Side-chain replacements in an antibody Fv modelled against a UPF0033 domain protein

The site poses a problem of mixed chemistry. Its largely helical surface places methionine, valine, proline and phenylalanine close to a histidine and to charges of both signs. A binder has to cover the nonpolar groups while leaving the polar ones with either partners or access to water. The target is a UPF0033 domain-containing protein from Gammaproteobacteria, possibly a single domain of it, and the binder is a 220-residue antibody Fv.

Target sequence: MDDEMVETARVIDALGLVCPEPVMMLHAEIRKTPAGGLVRLLATDPSAQRDVASFCRFLNHELLETHEGDDRFEFVIRKAMA

Starting design: VH: EVQLQESGPSLVKPSQTLSLTCSVTGDSITSSFLSWIRKFPGNKLEYMGYIFFTGSTYYHPSLKSRISITRDTSKNQYYLQLNSVTTEDTATYYCAREFLDYWGQGTSVTVSS VL: DIVLTQSPATLSVTPGDSVSLSCRASQSVSSDLHWYQQKSHESPRLLIKYASELESGIPSRFSGSGSGTDFTLSINSVETEDFGMYFCQQDYNNNWTFGGGTKLEIK

Predicted structure:
């Protein structure tokens, strides 16, 4: 994965939002993203980890990175090619 | 082709619970989400909430105390339950798939004594 | 809630006329504004998504424009099947809202 591509990916700010709002925002942004494109999601609700994993599994998107920081979670997702 | 069909009682008494079913044919509901929307007399549309494919729900704040949206993936059905109805809940109720791309036919519900 | 204000409330036209319908948002919704048509005794049908993207199967006489707070649905050369209600809808945040509608009726 090109670190520069991750740094320039669209960032979804779902900080402070609760389940299922962060993953719904992700779904909405993925709909606007070209196949193979990257999206980054920021969330504070711990449920986002399970919801994002389920989202990627069910819709065949690729969960590339999951980061748990001091006060938030960060996810990097690649939209399915097909 | 995917089809959505709402069903349930057309008449409900005040203070009772309104229960509606959205039956989906032509595709599985396991990987999609569904919204409930209602249209009041006078053509005002109100978004009520959704159930995501993980089973998690979101409800409009004005309805949160009385609404429940559920599903049964084995029956390929979604359900709306609205508690403690009043005459102000008289409306046509729709289910709509995903980002409201496709809507059911709607079912008319009157709340009256 | 983000309030969507549609104008005019009623638009009376003759088939063949070209018309524009307005939707104004109380705050920016970027391009997350969608247009629906609802004919008598039918369910709503998506016409335009993301302000200007024509939905598959919708006639090219329909078009949309705008971003932020001011949006327009245009119908070039109205046909008799176009009469009915038109709603805008935003999904910019999780509290999705609809406009009050514009009724397009025969003059």
């Amino acid at each position: 994965m090109d670190d520069e591509m991750v740094e320039t990916a669209r960032v979804i700010d779902a900080l402070g939002l609760v389940c299922p709002e962060p993953v719904m925002m992700l779904h909405a942004e993925i709909r606007k993203t070209p196949a193979g494109g990257l999206v980054r999601l920021l969330a504070t609700d711990p449920s986002a980890q399970r919801d994002v994993a389920s989202f990627c599994r069910f819709l065949n998107h690729e969960l590339l990175e999951t980061h748990e920081g001091d006060d938030r979670f960060e996810f990097v997702i690649r939209k399915a090619m097909a | 082709e995917v089809q959505l069909q709402e069903s349930g009682p057309s008449l409900v008494k005040p203070s009772q619970t309104l229960s509606l079913t959205c039956s989906v044919t032509g595709d599985s509901i396991t990987s999609s989400f569904l919204s409930w929307i209602r249209k009041f007399p006078g053509n005002k549309l109100e978004y009520m909430g959704y159930i995501f494919f993980t089973g998690s729900t979101y409800y409009h704040p004005s309805l949160k105390s009385r609404i429940s949206i559920t599903r049964d993936t084995s029956k390929n059905q979604y359900y709306l339950q609205l508690n403690s109805v009043t005459t102000e809940d008289t409306a046509t109720y729709y289910c709509a798939r995903e980002f409201l791309d496709y809507w059911g036919q709607g079912t008319s519900v009157t709340v009256s004594s | 809630d983000i309030v969507l204000t549609q104008s005019p409330a009623t638009l009376s036209v003759t088939p063949g006329d070209s018309v524009s319908l307005s939707c104004r948002a109380s705050q920016s919704v970027s391009s997350d504004l969608h247009w629906y048509q609802q004919k008598s005794h039918e369910s709503p049908r998506l016409l335009i998504k993301y302000a200007s993207e024509l939905e598959s199967g919708i006639p090219s006489r329909f078009s949309g424009s705008g971003s932020g707070t001011d949006f327009t649905l245009s119908i070039n050369s109205v046909e008799t099947e176009d009469f009915g209600m038109y709603f805008c809808q935003q999904d910019y945040n999780n509290n999705w809202t609809f406009g009050g509608g514009t009724k397009l009726e025969i003059k």

All structures and outcomes here are computational predictions, and none has been measured. Residues are numbered sequentially along each chain, not by an antibody convention. Binder residues carry the label VH or VL, and unlabelled residues belong to the target. Each trial modifies the incumbent, the best design so far, and is compared with it.

In the starting model, VH F33, VH Y50, VH F52 and VH F99 surround the target's M24. VH F53 reaches F55 and F58, while VH Y58 and VL N94 lie against E21. VH E98 hydrogen-bonds to H27, and VH D101, VL D32 and VL Y50 engage the basic pair R31 and K32.

Trial 1 makes the replacement VL S31N in CDR-L1, where the serine has no persistent contact with the target. The variant scores level with the incumbent and is not kept. The longer asparagine only grazes K32, probably too lightly to matter.

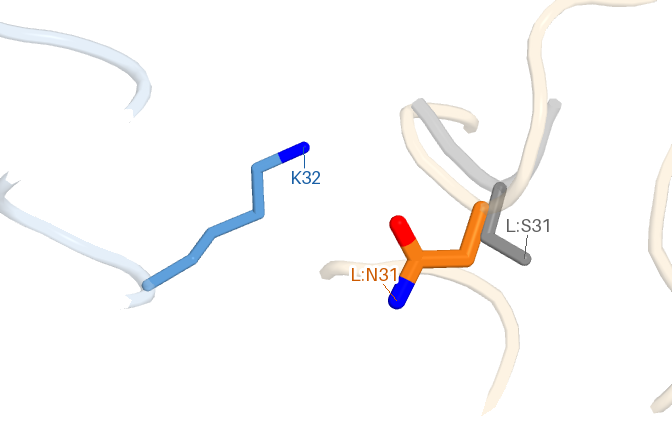
VL S31N beside the target's K32, with the old side chain in gray, the new one in orange and target residues in blue. Each close-up shows one of several predicted models, with close polar atoms joined by dashes; the text counts only contacts that most of the models share.

Trial 2 combines VH S32A with VH F99W. The serine makes no lasting contact, whereas the phenylalanine, in CDR-H3, rests against M24, H27, A28 and R31. The score is essentially unchanged, and the incumbent stays. Alanine also stays clear of the target, and tryptophan covers the same residues as phenylalanine. The VH E98 hydrogen bond and the salt bridge from VH D101 to R31 disappear, as does an unfavorable approach of VL K49 to R31.

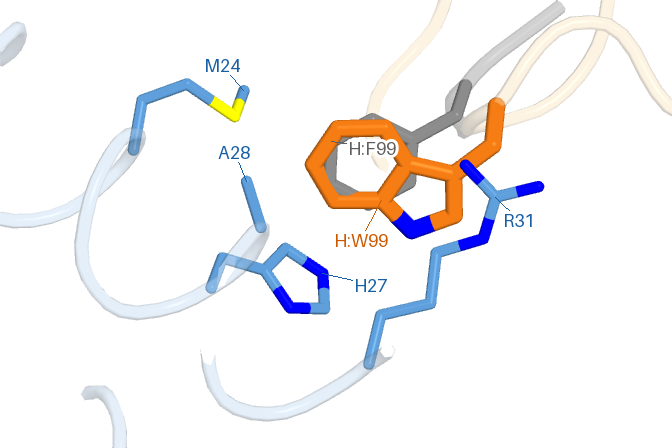
VH F99W with the target's M24, H27, A28 and R31.

Trial 3 tests VH F99W alone, replacing the same ring on the helix from M24 to R31. It too scores about even and is set aside. The contacts shift just as in trial 2, so those shifts do not require the alanine. The position evidently has room for an indole, although any benefit from its larger face may be offset by the lost polar bonds.

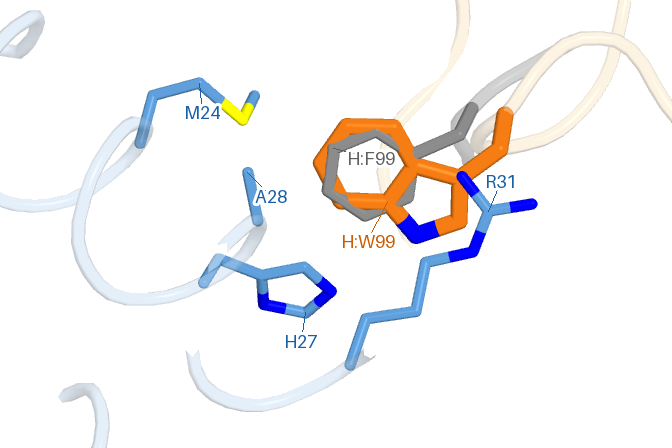
The single replacement VH F99W against M24, H27, A28 and R31.

Trial 4 pairs VH F99Y with VL N94Y, changing that ring again along with a CDR-L3 asparagine that touches E21. The variant scores far below the incumbent. No reliable binding arrangement is predicted, so there are no new contacts to inspect. A hydroxyl at VH 99 could be buried without a partner, or a ring at VL 94 could crowd the interface, and the trial cannot distinguish the two.

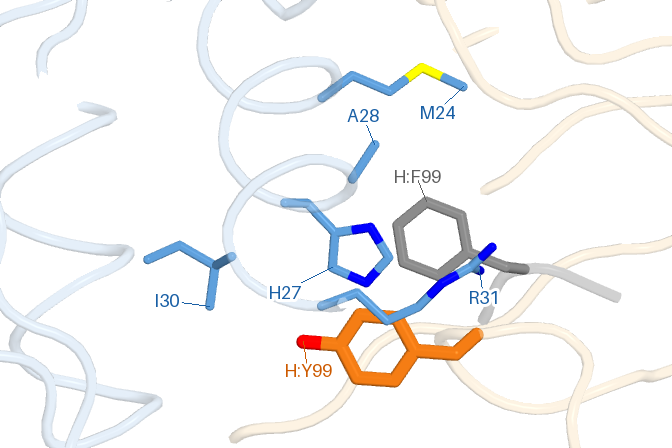
VH F99Y with M24, H27, A28, I30 and R31.

Trial 5 introduces VH Y50R and VH T57I in CDR-H2. The tyrosine lies against P20 and M24, and the threonine just brushes P20. This pair also falls far below the incumbent, and the model cannot place the Fv with confidence. Putting a flexible cation where a ring covered proline and methionine is a plausible cause, though the isoleucine may contribute.

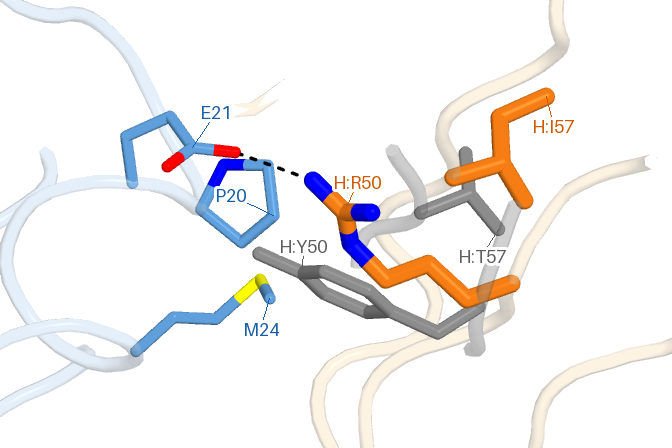
VH Y50R and VH T57I near P20, E21 and M24.

Trial 6 joins VH F53I to VH F99W. The first phenylalanine contacts F55 and F58, and the second spans M24, H27, A28 and R31. The combination scores above the incumbent, and both replacements are carried forward. Isoleucine retains F55 and F58 and adds H27 and L59, while tryptophan keeps its predecessor's partners. R31 now forms a salt bridge with VL D91 instead of VH D101, and VL K49 no longer approaches it. Since tryptophan alone was neutral, the gain probably comes from the isoleucine or from the two together. A compact, branched side chain may fit this nonpolar patch better than a flat ring.

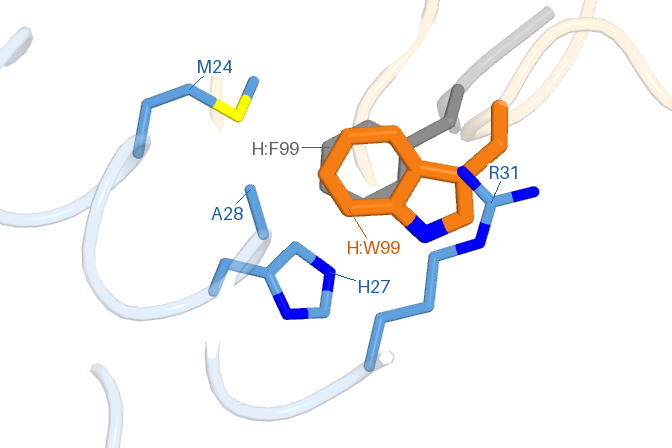
VH F99W, one of this trial's replacements, with M24, H27, A28 and R31.

Trial 7 makes VL D32Q, replacing the CDR-L1 aspartate that forms a salt bridge with K32. The result scores far below the incumbent and yields no dependable model of the complex. Glutamine can hydrogen-bond but has no charge, which suggests that the ion pair helps to anchor this side of the interface.

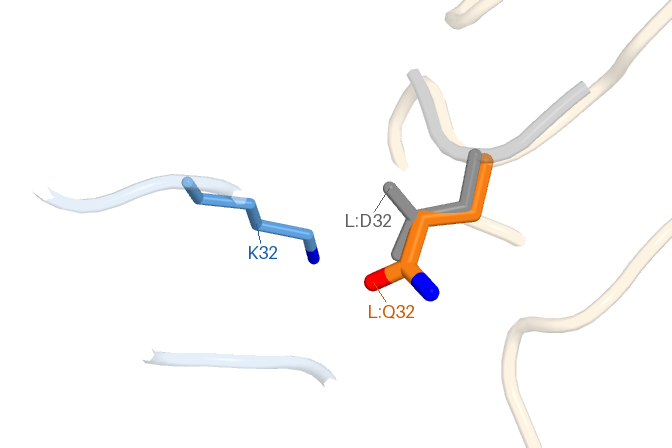
VL D32Q laid onto the earlier design's pose, with the target's K32.

Trial 8 combines VH Y50R with VH T57Y, again replacing the ring on P20 and M24 and the threonine at the edge of P20. The score drops far below the incumbent's, and the orientation of the Fv is uncertain. Two different companions at VH 57 have now given the same result, making the shared arginine the likelier cause without isolating it.

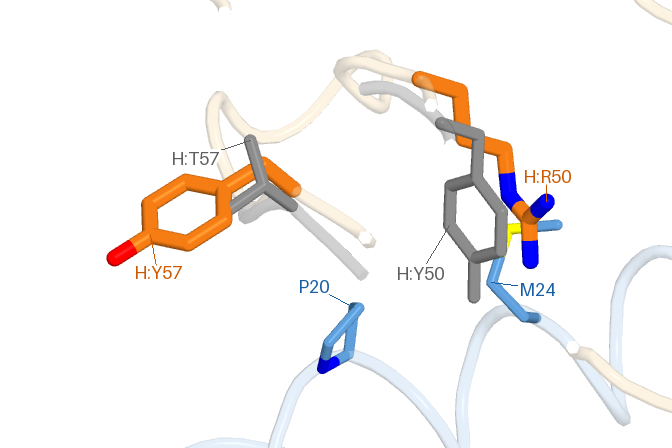
VH Y50R and VH T57Y near P20 and M24.

Trial 9, VL D32Y, puts an aromatic side chain in place of the aspartate paired with K32. It scores far below the incumbent, with no trustworthy placement on the target. Glutamine and tyrosine differ greatly in shape but both remove the carboxylate, so loss of the negative charge is the simplest common explanation. Their greater bulk could also play a part.

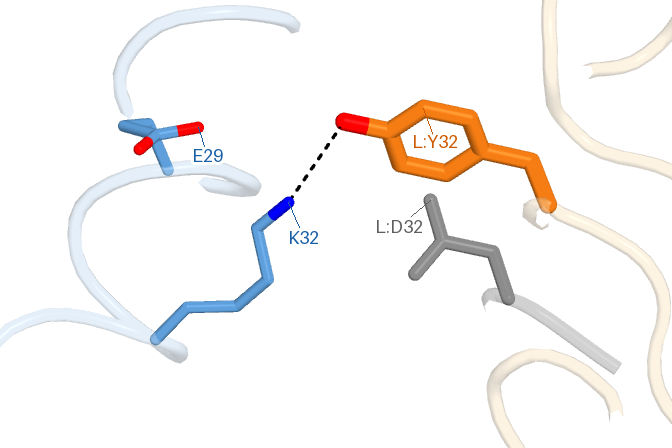
VL D32Y with the target's E29 and K32.

Trial 10 makes VH F52L, at a ring that touches V23, M24, H27 and F55 in the incumbent. The two designs score about the same, and phenylalanine is retained. Leucine contacts only P20 and V23, and VH T54 comes to rest against D51. Both VH I53 and VH E98 lose their interactions with H27, and VH Y58 leaves E21. A smaller nonpolar residue seems to be tolerated, although the contacts do not explain why these losses cost so little.

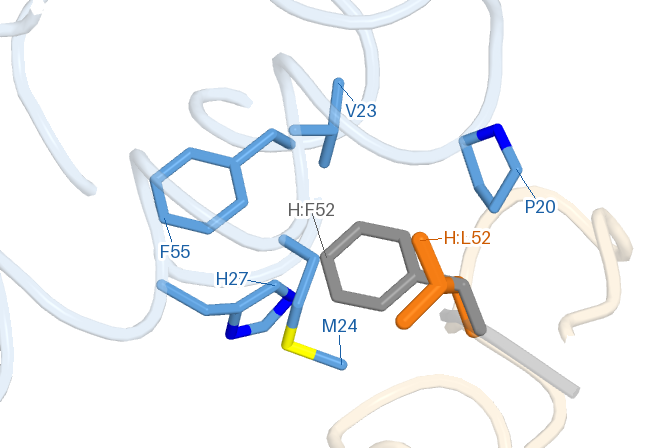
VH F52L with P20, V23, M24, H27 and F55.

Trial 11 introduces VH F52D and VH Y58N, replacing that same ring and the tyrosine lying against E21. The variant scores far below the incumbent, and no convincing complex emerges. Unlike leucine, aspartate would bring a charge into largely nonpolar surroundings, where shedding its water is costly. The loss of the tyrosine's broad surface may matter as well.

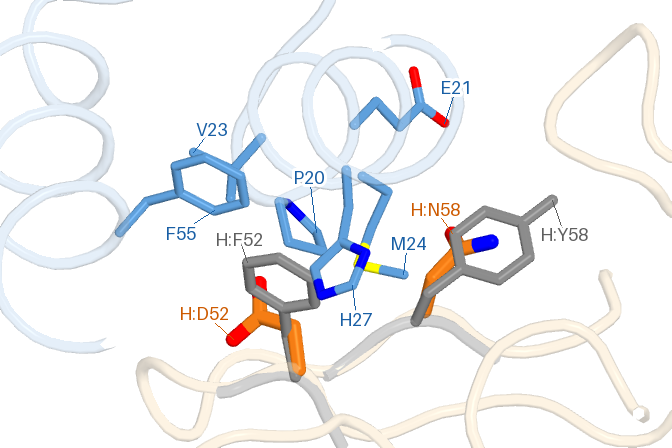
VH F52D and VH Y58N with P20, E21, V23, M24, H27 and F55.

Trial 12 makes VH S56D, where the serine touches P20 in a target loop. It scores on a par with the incumbent and is not adopted. Aspartate keeps P20 and adds C19, but it also comes close to the negatively charged D51. The extra contact and the repulsion may roughly cancel.

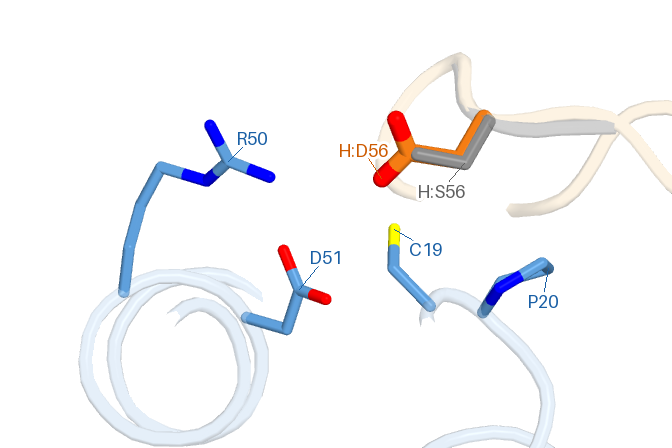
VH S56D with C19, P20, R50 and D51 of the target.

Trial 13 tests VH Y50K alone, at the tyrosine covering P20 and M24. The variant lands far below the incumbent, without a reliably predicted binding mode. Here a change at VH 50 is sufficient for the loss. Together with the arginine trials, this suggests that a long, charged side chain is a poor substitute for a ring against these nonpolar residues.

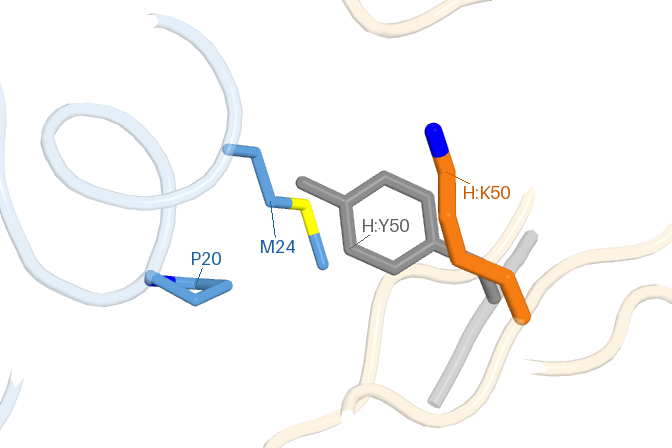
VH Y50K beside P20 and M24.

Trial 14 combines VH D101E with VL S30D. Neither original residue has a sustained contact with the target in the incumbent. The pair scores above it, and both replacements are kept. Neither new residue makes a lasting contact either, so direct interactions do not account for the gain. Added negative charge might complement R31 and K32 from a distance, but the two effects are not separated.

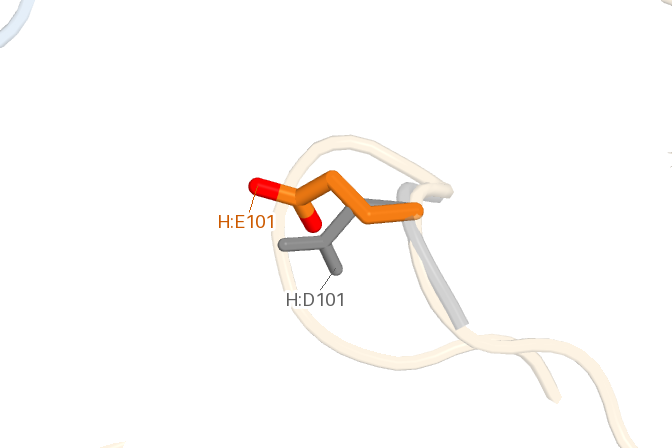
VH D101E, with no target residue close enough to be drawn.

Trial 15 pairs VH I53Y with VL Y50D. The isoleucine sits against H27, F55, F58 and L59, while the CDR-L2 tyrosine hydrogen-bonds to R31 and lies along both R31 and K32. This design scores far below the incumbent, and its position on the target is unresolved. Phenylalanine was accommodated at VH 53, so a ring as such is unlikely to be the problem. The added hydroxyl might be, or aspartate at VL 50 may fail to replace the tyrosine's packing despite its complementary charge.

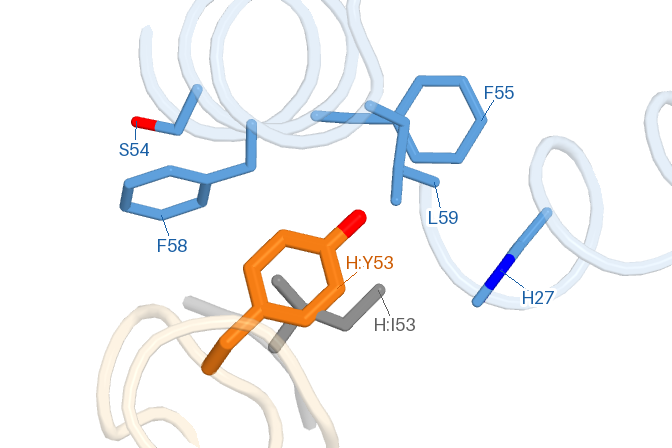
VH I53Y with H27, S54, F55, F58 and L59.

Trial 16 makes VH F33Y and VH Y50E. The CDR-H1 phenylalanine contacts M24 and H27, and the tyrosine contacts P20 and M24. The score is far below the incumbent's, and the prediction gives no credible arrangement. Every variant with a charge at VH 50, of either sign, has now fared this way, consistent with a need for an uncharged ring. The effect of tyrosine at VH 33 remains unknown.

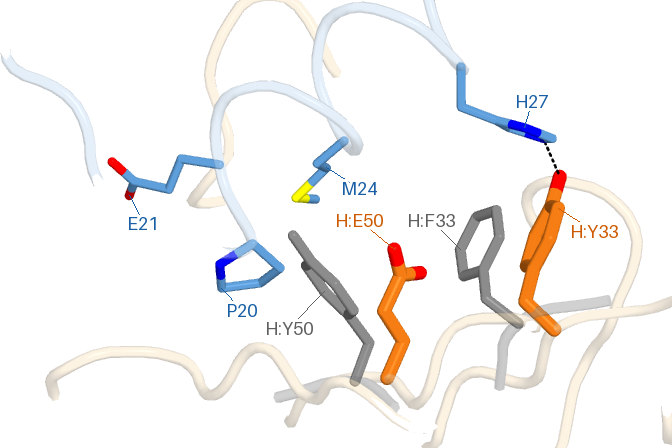
VH F33Y and VH Y50E with P20, E21, M24 and H27.

Trial 17 combines VH S31T with VH F33S. The serine lightly touches F58 and L59, and the phenylalanine covers M24 and H27. The variant scores below the incumbent and is not kept. Threonine only skims L59, and the new serine scarcely reaches H27. VH Y58 and VL N94 gain contact with M24, and VH E98 packs against H27, but VH Y50 loses P20, VH F52 loses M24 and VH I53 loses H27. Removing the ring probably leaves a gap that this rearrangement fills poorly, though a contribution from threonine is not excluded.

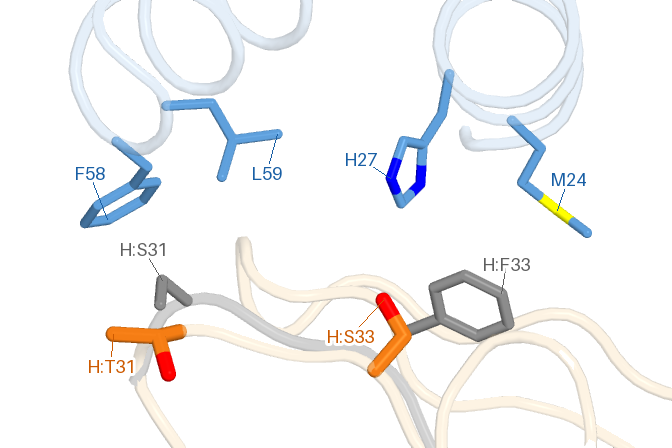
VH F33S and VH S31T with M24, H27, F58 and L59.

Trial 18, VH F52Y, adds a hydroxyl to the ring touching V23, M24, H27 and F55. The variant scores above the incumbent and replaces it. Tyrosine keeps V23, M24 and H27, exchanges F55 for P20 and forms a hydrogen bond to H27. The gain comes despite the loss of the VH E98 hydrogen bond, the VL D91 salt bridge and the contact between VH I53 and H27. Tyrosine probably suits the position because one side chain both covers the nonpolar surface and gives the histidine a polar partner.

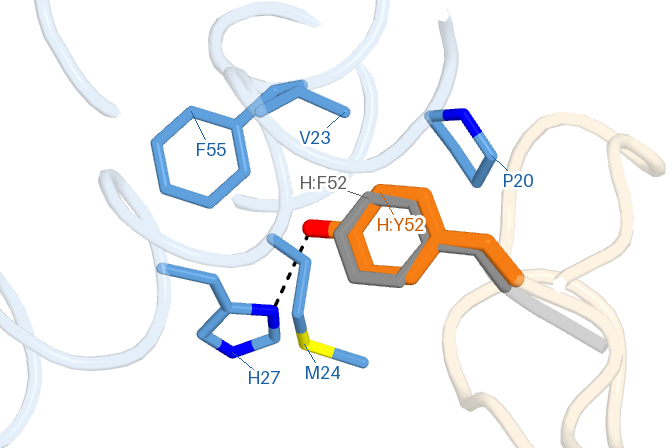
VH F52Y with P20, V23, M24, H27 and F55.

This design is the best overall. It carries VH F52Y, VH F53I, VH F99W, VH D101E and VL S30D, has a confidently predicted interface and scores far above the starting design.

Final design: VH: EVQLQESGPSLVKPSQTLSLTCSVTGDSITSSFLSWIRKFPGNKLEYMGYIYITGSTYYHPSLKSRISITRDTSKNQYYLQLNSVTTEDTATYYCAREWLEYWGQGTSVTVSS VL: DIVLTQSPATLSVTPGDSVSLSCRASQSVDSDLHWYQQKSHESPRLLIKYASELESGIPSRFSGSGSGTDFTLSINSVETEDFGMYFCQQDYNNNWTFGGGTKLEIK

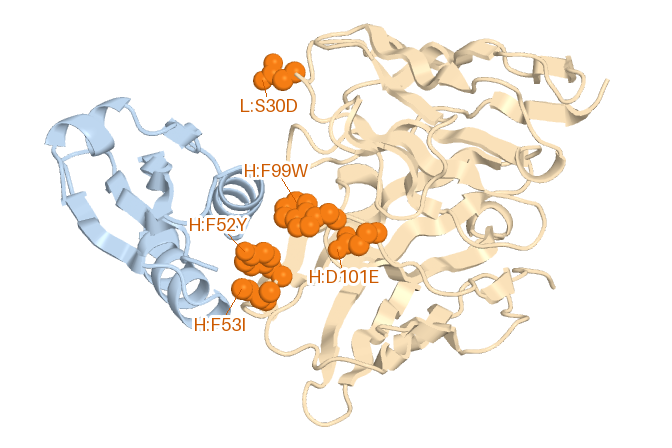
The whole final complex, with the target in pale blue, the binder in pale orange and the side chains that differ from the start as orange spheres.

For this target, the predictions favor a cluster of aromatic residues around M24. It comprises phenylalanine at VH 33, tyrosine at VH 50 over P20, tyrosine at VH 52 with its hydrogen bond to H27, and a large ring at VH 99, where phenylalanine and tryptophan score alike in direct comparison. Beside the cluster, VH 53 appears to suit a branched nonpolar residue facing F58 and L59. At the basic end of the site, the models favor aspartate at VL 32 to pair with K32, and the best design retains VL Y50 along R31 and K32. Acidic residues at VL 30 and VH 101 are favored as a pair, for reasons the contacts leave open.

The clearest things to avoid, according to the predictions, are a charge at VH 50 and a neutral replacement for VL D32. Evidence from paired replacements also argues, less directly, against a small residue at VH 33, a charge at VH 52, or giving up VH Y58, VL Y50 or VL N94.